# A nanobody against a FeoA-like domain

The nanobody covers a patch of strands and loops, along with neighbouring helical residues, on a ferrous iron transporter FeoA-like domain-containing protein from unclassified Elusimicrobiota. This surface mixes aromatic rings, prolines and the N-terminal methionine with charged and polar side chains. All structures and binding outcomes here are computed rather than measured.

Target sequence: MSLDQLKNGQSAVVFGYDPALAAERRERFEDIGLVVNTPIRRQSQAPLGDPVIFLVRGLRLCLRRKEARHIYVRPCD

Starting nanobody: DVQLQESGGGLVQAGGSLRLSCAASGSISSLDILGWWRQAPGKEREFVARISNLGLTNLADSVKGRFTISIDSAENTLALQMNRLKPEDTAVYYCFAFTSNSYWGQGTQVTVSS

This is the structural model for those sequences.
């Protein structure tokens, strides 16, 4: 599944990215800690449902759904 | 290794429909992500639709309500139903699969005339 499909309170592990993602956008995701095998949990979202707030290694990460859909995850629970 | 073969492309008038199919050499159920990407002349390859092994779908905003992605487990194929086609849908359409590696088909041309 992609990260934007994770539900609040649900956890997953990153396993890949969209193949056509521009190198700079991929590097940006990696710089903020979204690398393969990284645990991630969806916490909440803004009142209109976007952006979405994730927990990654104890840090809050805000991503728009458009950005999150490029990240492939496997649910943990 | 997974080999992917697209079929069903062609020329169609605006407002028409086409159904693309993608045959996989291995079991489709062993793949985490299956999808369709497209590339118009002079443009970068862009996401169209994706389906996970959990049955969850994701479509590009430009095709929502017009395109439907599905898996036929009996035929071991991925399908893309394209309705209400527009000239801007003209592109080479690629079948895509991902597990630990990315696998691409050769592409099939879709041309939508006005």
């Amino acid at each position: 599944m992609s990260l934007d499909q994770l539900k609040n309170g649900q956890s997953a592990v990153v396993f890949g990215y969209d193949p056509a993602l521009a190198a700079e956008r991929r590097e940006r995701f990696e710089d903020i800690g979204l690398v393969v095998n990284t645990p991630i949990r969806r916490q909440s979202q803004a009142p209109l449902g976007d952006p979405v707030i994730f927990l990654v290694r104890g840090l809050r990460l805000c991503l728009r759904r458009k950005e999150a859909r490029h990240i492939y995850v496997r649910p943990c629970d | 290794d997974v080999q992917l073969q697209e079929s069903g492309g062609g020329l169609v008038q605006a407002g028409g429909s086409l159904r693309l199919s993608c045959a996989a050499s291995g079991s489709i159920s062993s793949l985490d992500i299956l999808g369709w990407w497209r590339q118009a002349p002079g443009k970068e390859r862009e996401f169209v639709a994706r389906i996970s092994n959990l049955g969850l779908t994701n479509l590009a905003d430009s095709v929502k309500g017009r395109f439907t992605i599905s898996i036929d487990s009996a035929e071991n194929t991925l399908a893309l139903q394209m309705n209400r086609l527009k000239p801007e849908d003209t592109a080479v359409y690629y079948c895509f699969a991902f597990t630990s590696n990315s696998y691409w088909g050769q592409g099939t041309q879709v041309t939508v005339s006005s």

Residues are numbered sequentially along each chain, not by an antibody scheme. Every mutation is in the nanobody, and each design is compared with the parent sequence, the best one so far.

## CDR2 and CDR3 on the nonpolar surface

Is the target predicted to be bound less tightly after L56F+F98L? Yes, far less tightly. In the parent, L56 in CDR2 rests on target M1, while F98 in CDR3 covers target strand residues F15, G16 and Y72. The variant cannot be placed reliably on the target. A ring at 56 may crowd the methionine, or leucine at 98 may fit the strands poorly, but the two effects cannot be separated.

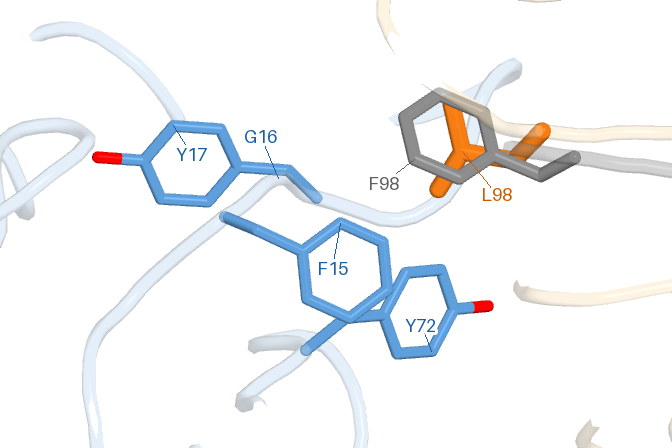
F98L beside target F15, G16, Y17 and Y72, with the old side chain gray, the new one orange and the target's residues blue. The close-ups each come from a single predicted structure, whose polar contacts are dashed; the text counts only contacts that most of the models share.

Relative to the parent sequence, is the L54Q variant modelled as a tighter or a looser binder? Neither; predicted affinity is about the same. L54 in CDR2 lies against target P75, whereas glutamine only grazes target M1 and P75. Binder N58 also loses its hydrogen bond to target D4. The leucine's nonpolar contact seems to matter little, and the parent is kept.

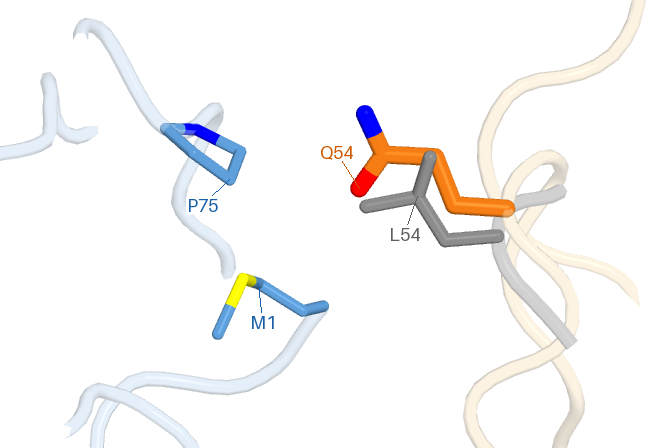
L54Q beside target M1 and P75.

Does F96V confer improved recognition of the target? No, predicted recognition worsens greatly. F96 in CDR3 joins framework residues W37 and W104 around target P19, and the valine variant has no dependable modelled position. Aromatic faces stack well against proline, and a short, branched valine probably cannot reach far enough to substitute.

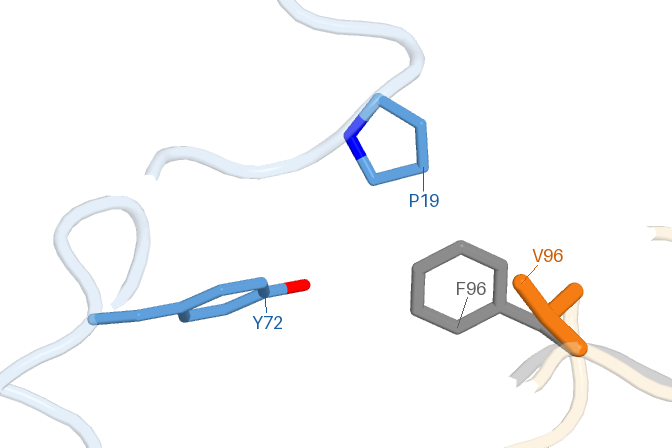
F96V overlaid on the parent's pose, with target P19 and Y72.

## CDR1 and CDR3 along the strands

Hypothetically, would D32E make this nanobody worse at binding the target or better? Better, the model predicts. D32 in CDR1 contacts target F15 and forms a salt bridge with target R74, and glutamate does both too. The contacts alone do not explain the gain, though the extra methylene may let the charges pair more comfortably. D32E is carried forward.

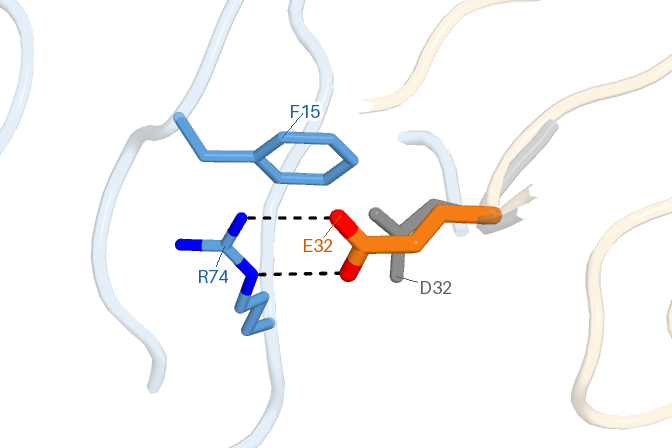
D32E beside target F15 and R74.

Will the target be bound less tightly after E32P? Yes, binding is predicted to weaken. Proline removes the charge that pairs with target R74 and constrains the CDR1 backbone beside target F15. Either change could be responsible, and the variant's placement is too uncertain to tell.

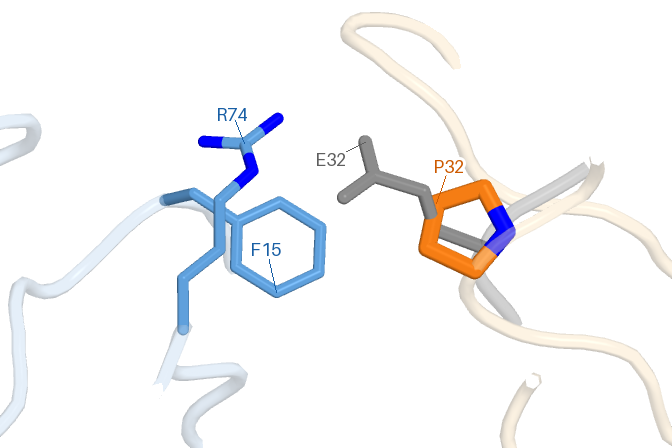
E32P beside target F15 and R74.

Compared with the parent sequence, is F98K+T99S expected to be a tighter or a looser binder? Much looser. Binder F98 covers target F15, G16 and Y72, while T99 only brushes target F15 and R74. No trustworthy complex emerges for the variant. Putting a charged lysine on a largely nonpolar patch is the likelier problem, although neither mutation is tested alone.

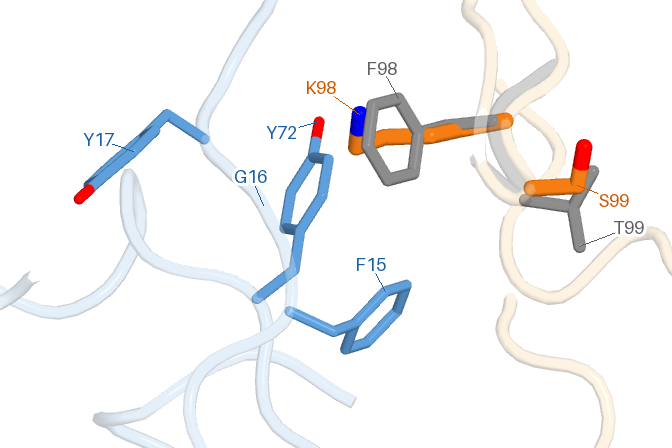
F98K+T99S overlaid on the parent's pose, with target F15, G16, Y17 and Y72.

## Charged and aromatic contacts around target Y72

Does R50S improve recognition of the target? No, computed recognition falls sharply. R50 in CDR2 forms a salt bridge with target D18, hydrogen bonds to target S2 and the backbone of target R69, and lies against target Y72. The model finds no convincing arrangement with serine, which is uncharged and presumably too short to span these partners.

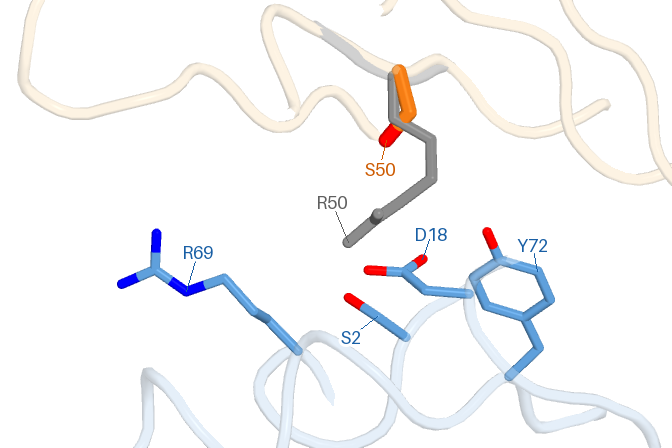
R50S overlaid on the parent's pose, with target S2, D18, R69 and Y72.

Would I33W make the nanobody worse at binding or better? Far worse, according to the prediction. I33 in CDR1 nestles among target M1, F15 and Y72. Tryptophan is also hydrophobic, but its large, rigid ring may not fit between them. This remains an inference, since the variant's position is unresolved.

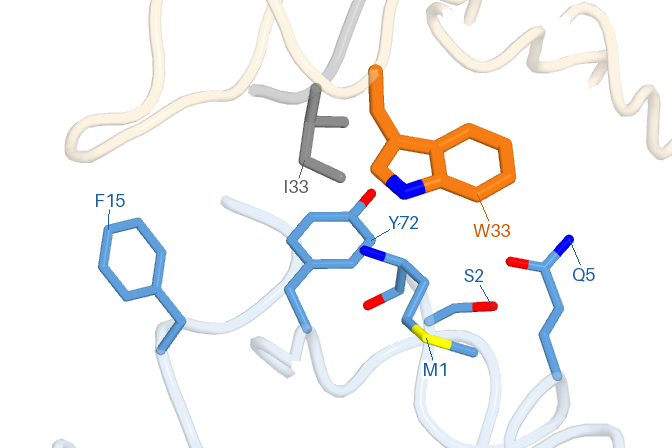
I33W beside target M1, S2, Q5, F15 and Y72.

Will the target be held less tightly after E32F+S52V? Yes, much less tightly in the model. Binder E32 pairs with target R74 and touches target F15, while S52 in CDR2 just reaches target M1. The variant yields no reliable contacts. Phenylalanine gives up the salt bridge and valine adds branching near the methionine, so either could contribute.

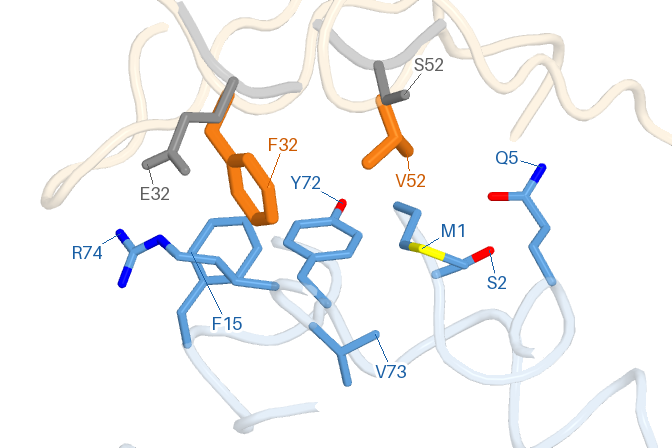
E32F+S52V overlaid on the parent's pose, with target M1, S2, Q5, F15, Y72, V73 and R74.

Relative to the parent sequence, is R50E a tighter or a looser binder? It is predicted to be far looser. The arginine that links target S2, D18, R69 and Y72 becomes an acid, and the model cannot settle on a complex. Glutamate would probably repel target D18, and it cannot donate hydrogen bonds as arginine does.

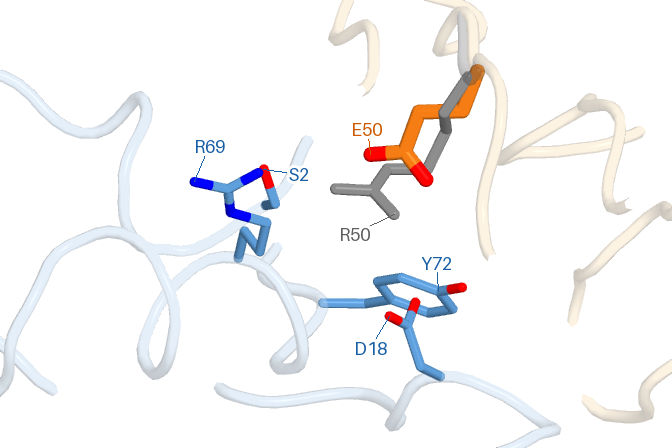
R50E overlaid on the parent's pose, with target S2, D18, R69 and Y72.

Does E32Y+N58H confer improved recognition? No, modelled recognition is much poorer. In the parent, E32 pairs with target R74, and N58 in CDR2 hydrogen bonds to target D4. How the variant would sit is unclear. Losing the acid at 32 is a plausible cause, as with proline and phenylalanine, but this design cannot distinguish that from an effect of histidine.

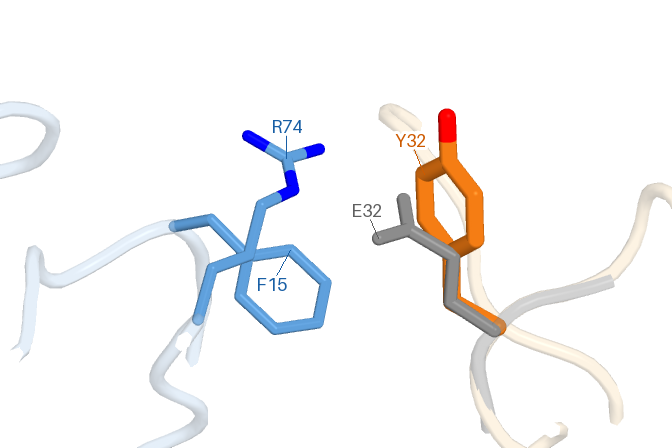
E32Y overlaid on the parent's pose, with target F15 and R74.

Hypothetically, would R50K+F98M make binding worse or better? Better, as computed. K50 keeps the arginine's salt bridge to target D18, its hydrogen bonds to target S2 and the R69 backbone, and its contact with target Y72. M98 still covers target F15, G16 and Y72. Elsewhere, binder E32 gains packing against target R74 and binder S52 against target M1, while binder W37 loses contact with target D18 and A20.

These flexible replacements preserve the charge at 50 and the nonpolar character at 98, perhaps letting the surfaces settle together better. Neither can be credited alone, and both join D32E in the parent sequence.

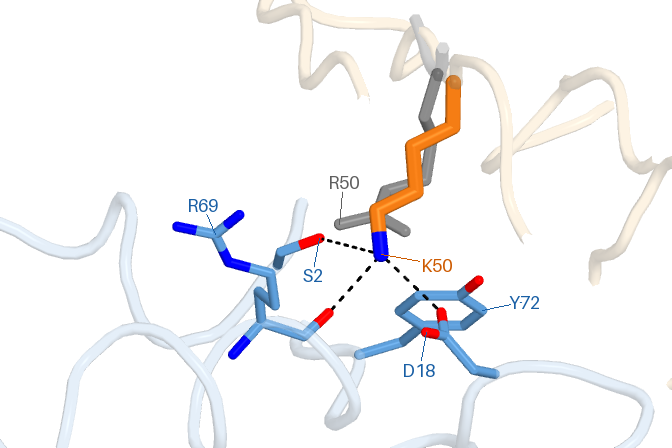
R50K beside target S2, D18, R69 and Y72.

## Packing and charge at the target's loops

Will the target be bound less tightly after F96Y? Yes, predicted binding is far weaker. Tyrosine still rests on target P19, and the only contact lost is the hydrogen bond from binder N58 to target D4. That bond also disappears with L54Q at no evident cost, so the contacts do not explain the drop. One possibility is that the added hydroxyl is poorly accommodated.

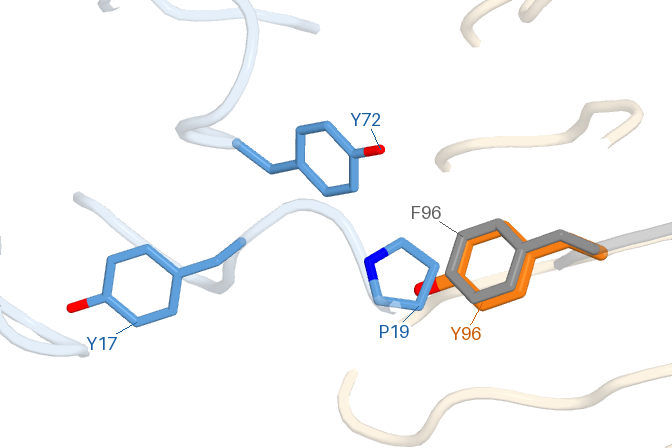
F96Y beside target Y17, P19 and Y72.

Against the parent sequence, is S52A modelled as a tighter or a looser binder? Looser, by a wide margin. Alanine contacts target M1 just as serine does. Binder M98 loses its contact with target G16, and binder W37 regains one with target D18. These small shifts offer no clear explanation, though the serine hydroxyl may help hold CDR2 in shape.

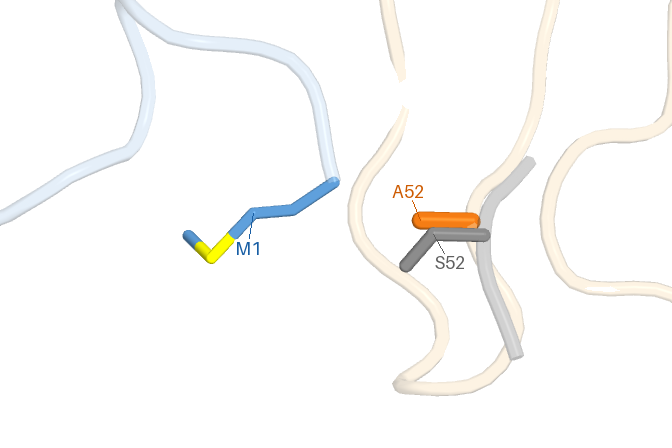
S52A beside target M1.

Does E32D+K50L improve recognition of the target? No, recognition is expected to worsen greatly. The variant has no credible modelled complex. Aspartate retains the charge facing target R74 but undoes an earlier gain. Leucine can replace neither the lysine's salt bridge to target D18 nor its hydrogen bonds. Given R50S and R50E, losing that positive charge is probably the larger cost.

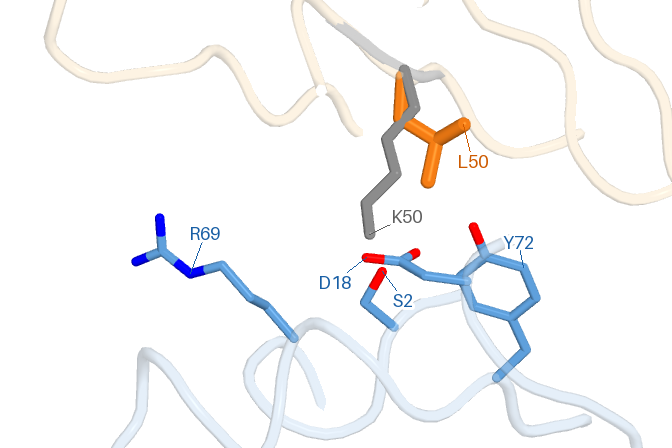
K50L overlaid on the parent's pose, with target S2, D18, R69 and Y72.

## CDR2 at the target's N-terminus

Would N58H make this nanobody worse at binding or better? Better, in the prediction. Asparagine hydrogen bonds to target D4. Histidine keeps that bond, adds one to target Q5, and lies against target Q5 and R69, while binder L54 gains contact with target M1. The imidazole ring seems to suit these helical residues by offering both polar atoms and a flat face. N58H is carried forward. Its effect here points to tyrosine as the problem in E32Y+N58H, although the parent has changed since then.

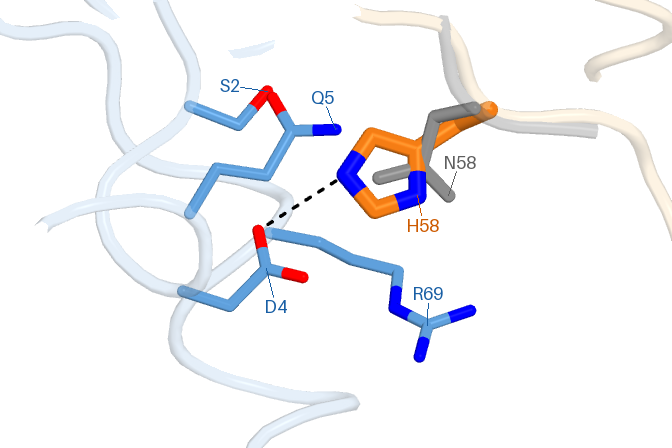
N58H beside target S2, D4, Q5 and R69.

Will the target be bound less tightly after L54Q in this new parent? No, it is predicted to be bound about equally tightly. L54 now rests on target M1, and glutamine again only skims target M1 and P75. The same result in two backgrounds suggests that this position contributes little, and leucine stays.

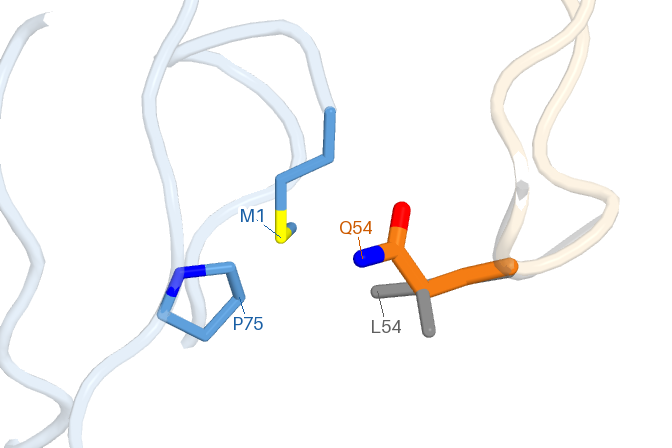
L54Q beside target M1 and P75.

## The whole interface

The best design is D32E+R50K+N58H+F98M. It is predicted to bind far better than the starting nanobody, and its interface is modelled with confidence.

Final nanobody: DVQLQESGGGLVQAGGSLRLSCAASGSISSLEILGWWRQAPGKEREFVAKISNLGLTHLADSVKGRFTISIDSAENTLALQMNRLKPEDTAVYYCFAMTSNSYWGQGTQVTVSS

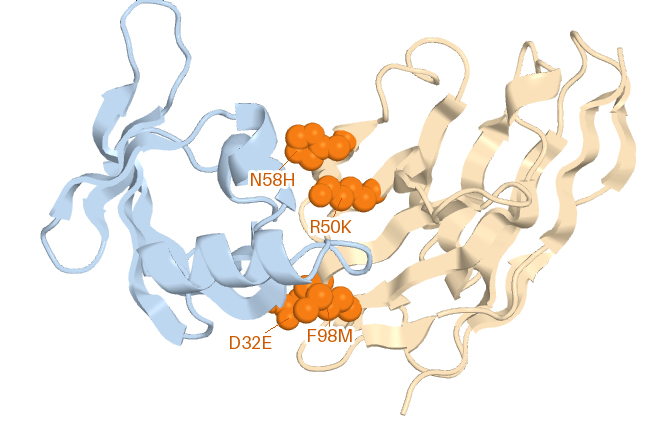
The final complex, with the target pale blue, the nanobody pale orange and the side chains that differ from the start as orange spheres.

The predictions favor a binder that answers two target charges. Binder position 32 needs an acid facing target R74, preferably glutamate, and position 50 needs a long, positive side chain facing target D18. Lysine at 50 does best, though it is tested only together with methionine at 98. Histidine at 58 extends the polar interface across target D4, Q5 and R69.

The favored nonpolar contacts appear to depend on shape: isoleucine at 33 against target M1 and Y72, phenylalanine at 96 with the framework tryptophans around target P19, and methionine or phenylalanine at 98 over target F15, G16 and Y72. Serine is preferred at 52, while 54 accepts leucine or glutamine.

The predictions argue against removing either charge, reversing the one at 50, or placing tryptophan at 33 or valine at 96. Leucine and lysine at 98 are also suspect, though each appears only in a double mutant. Even adding a hydroxyl at 96 or removing one at 52 carries a large predicted cost.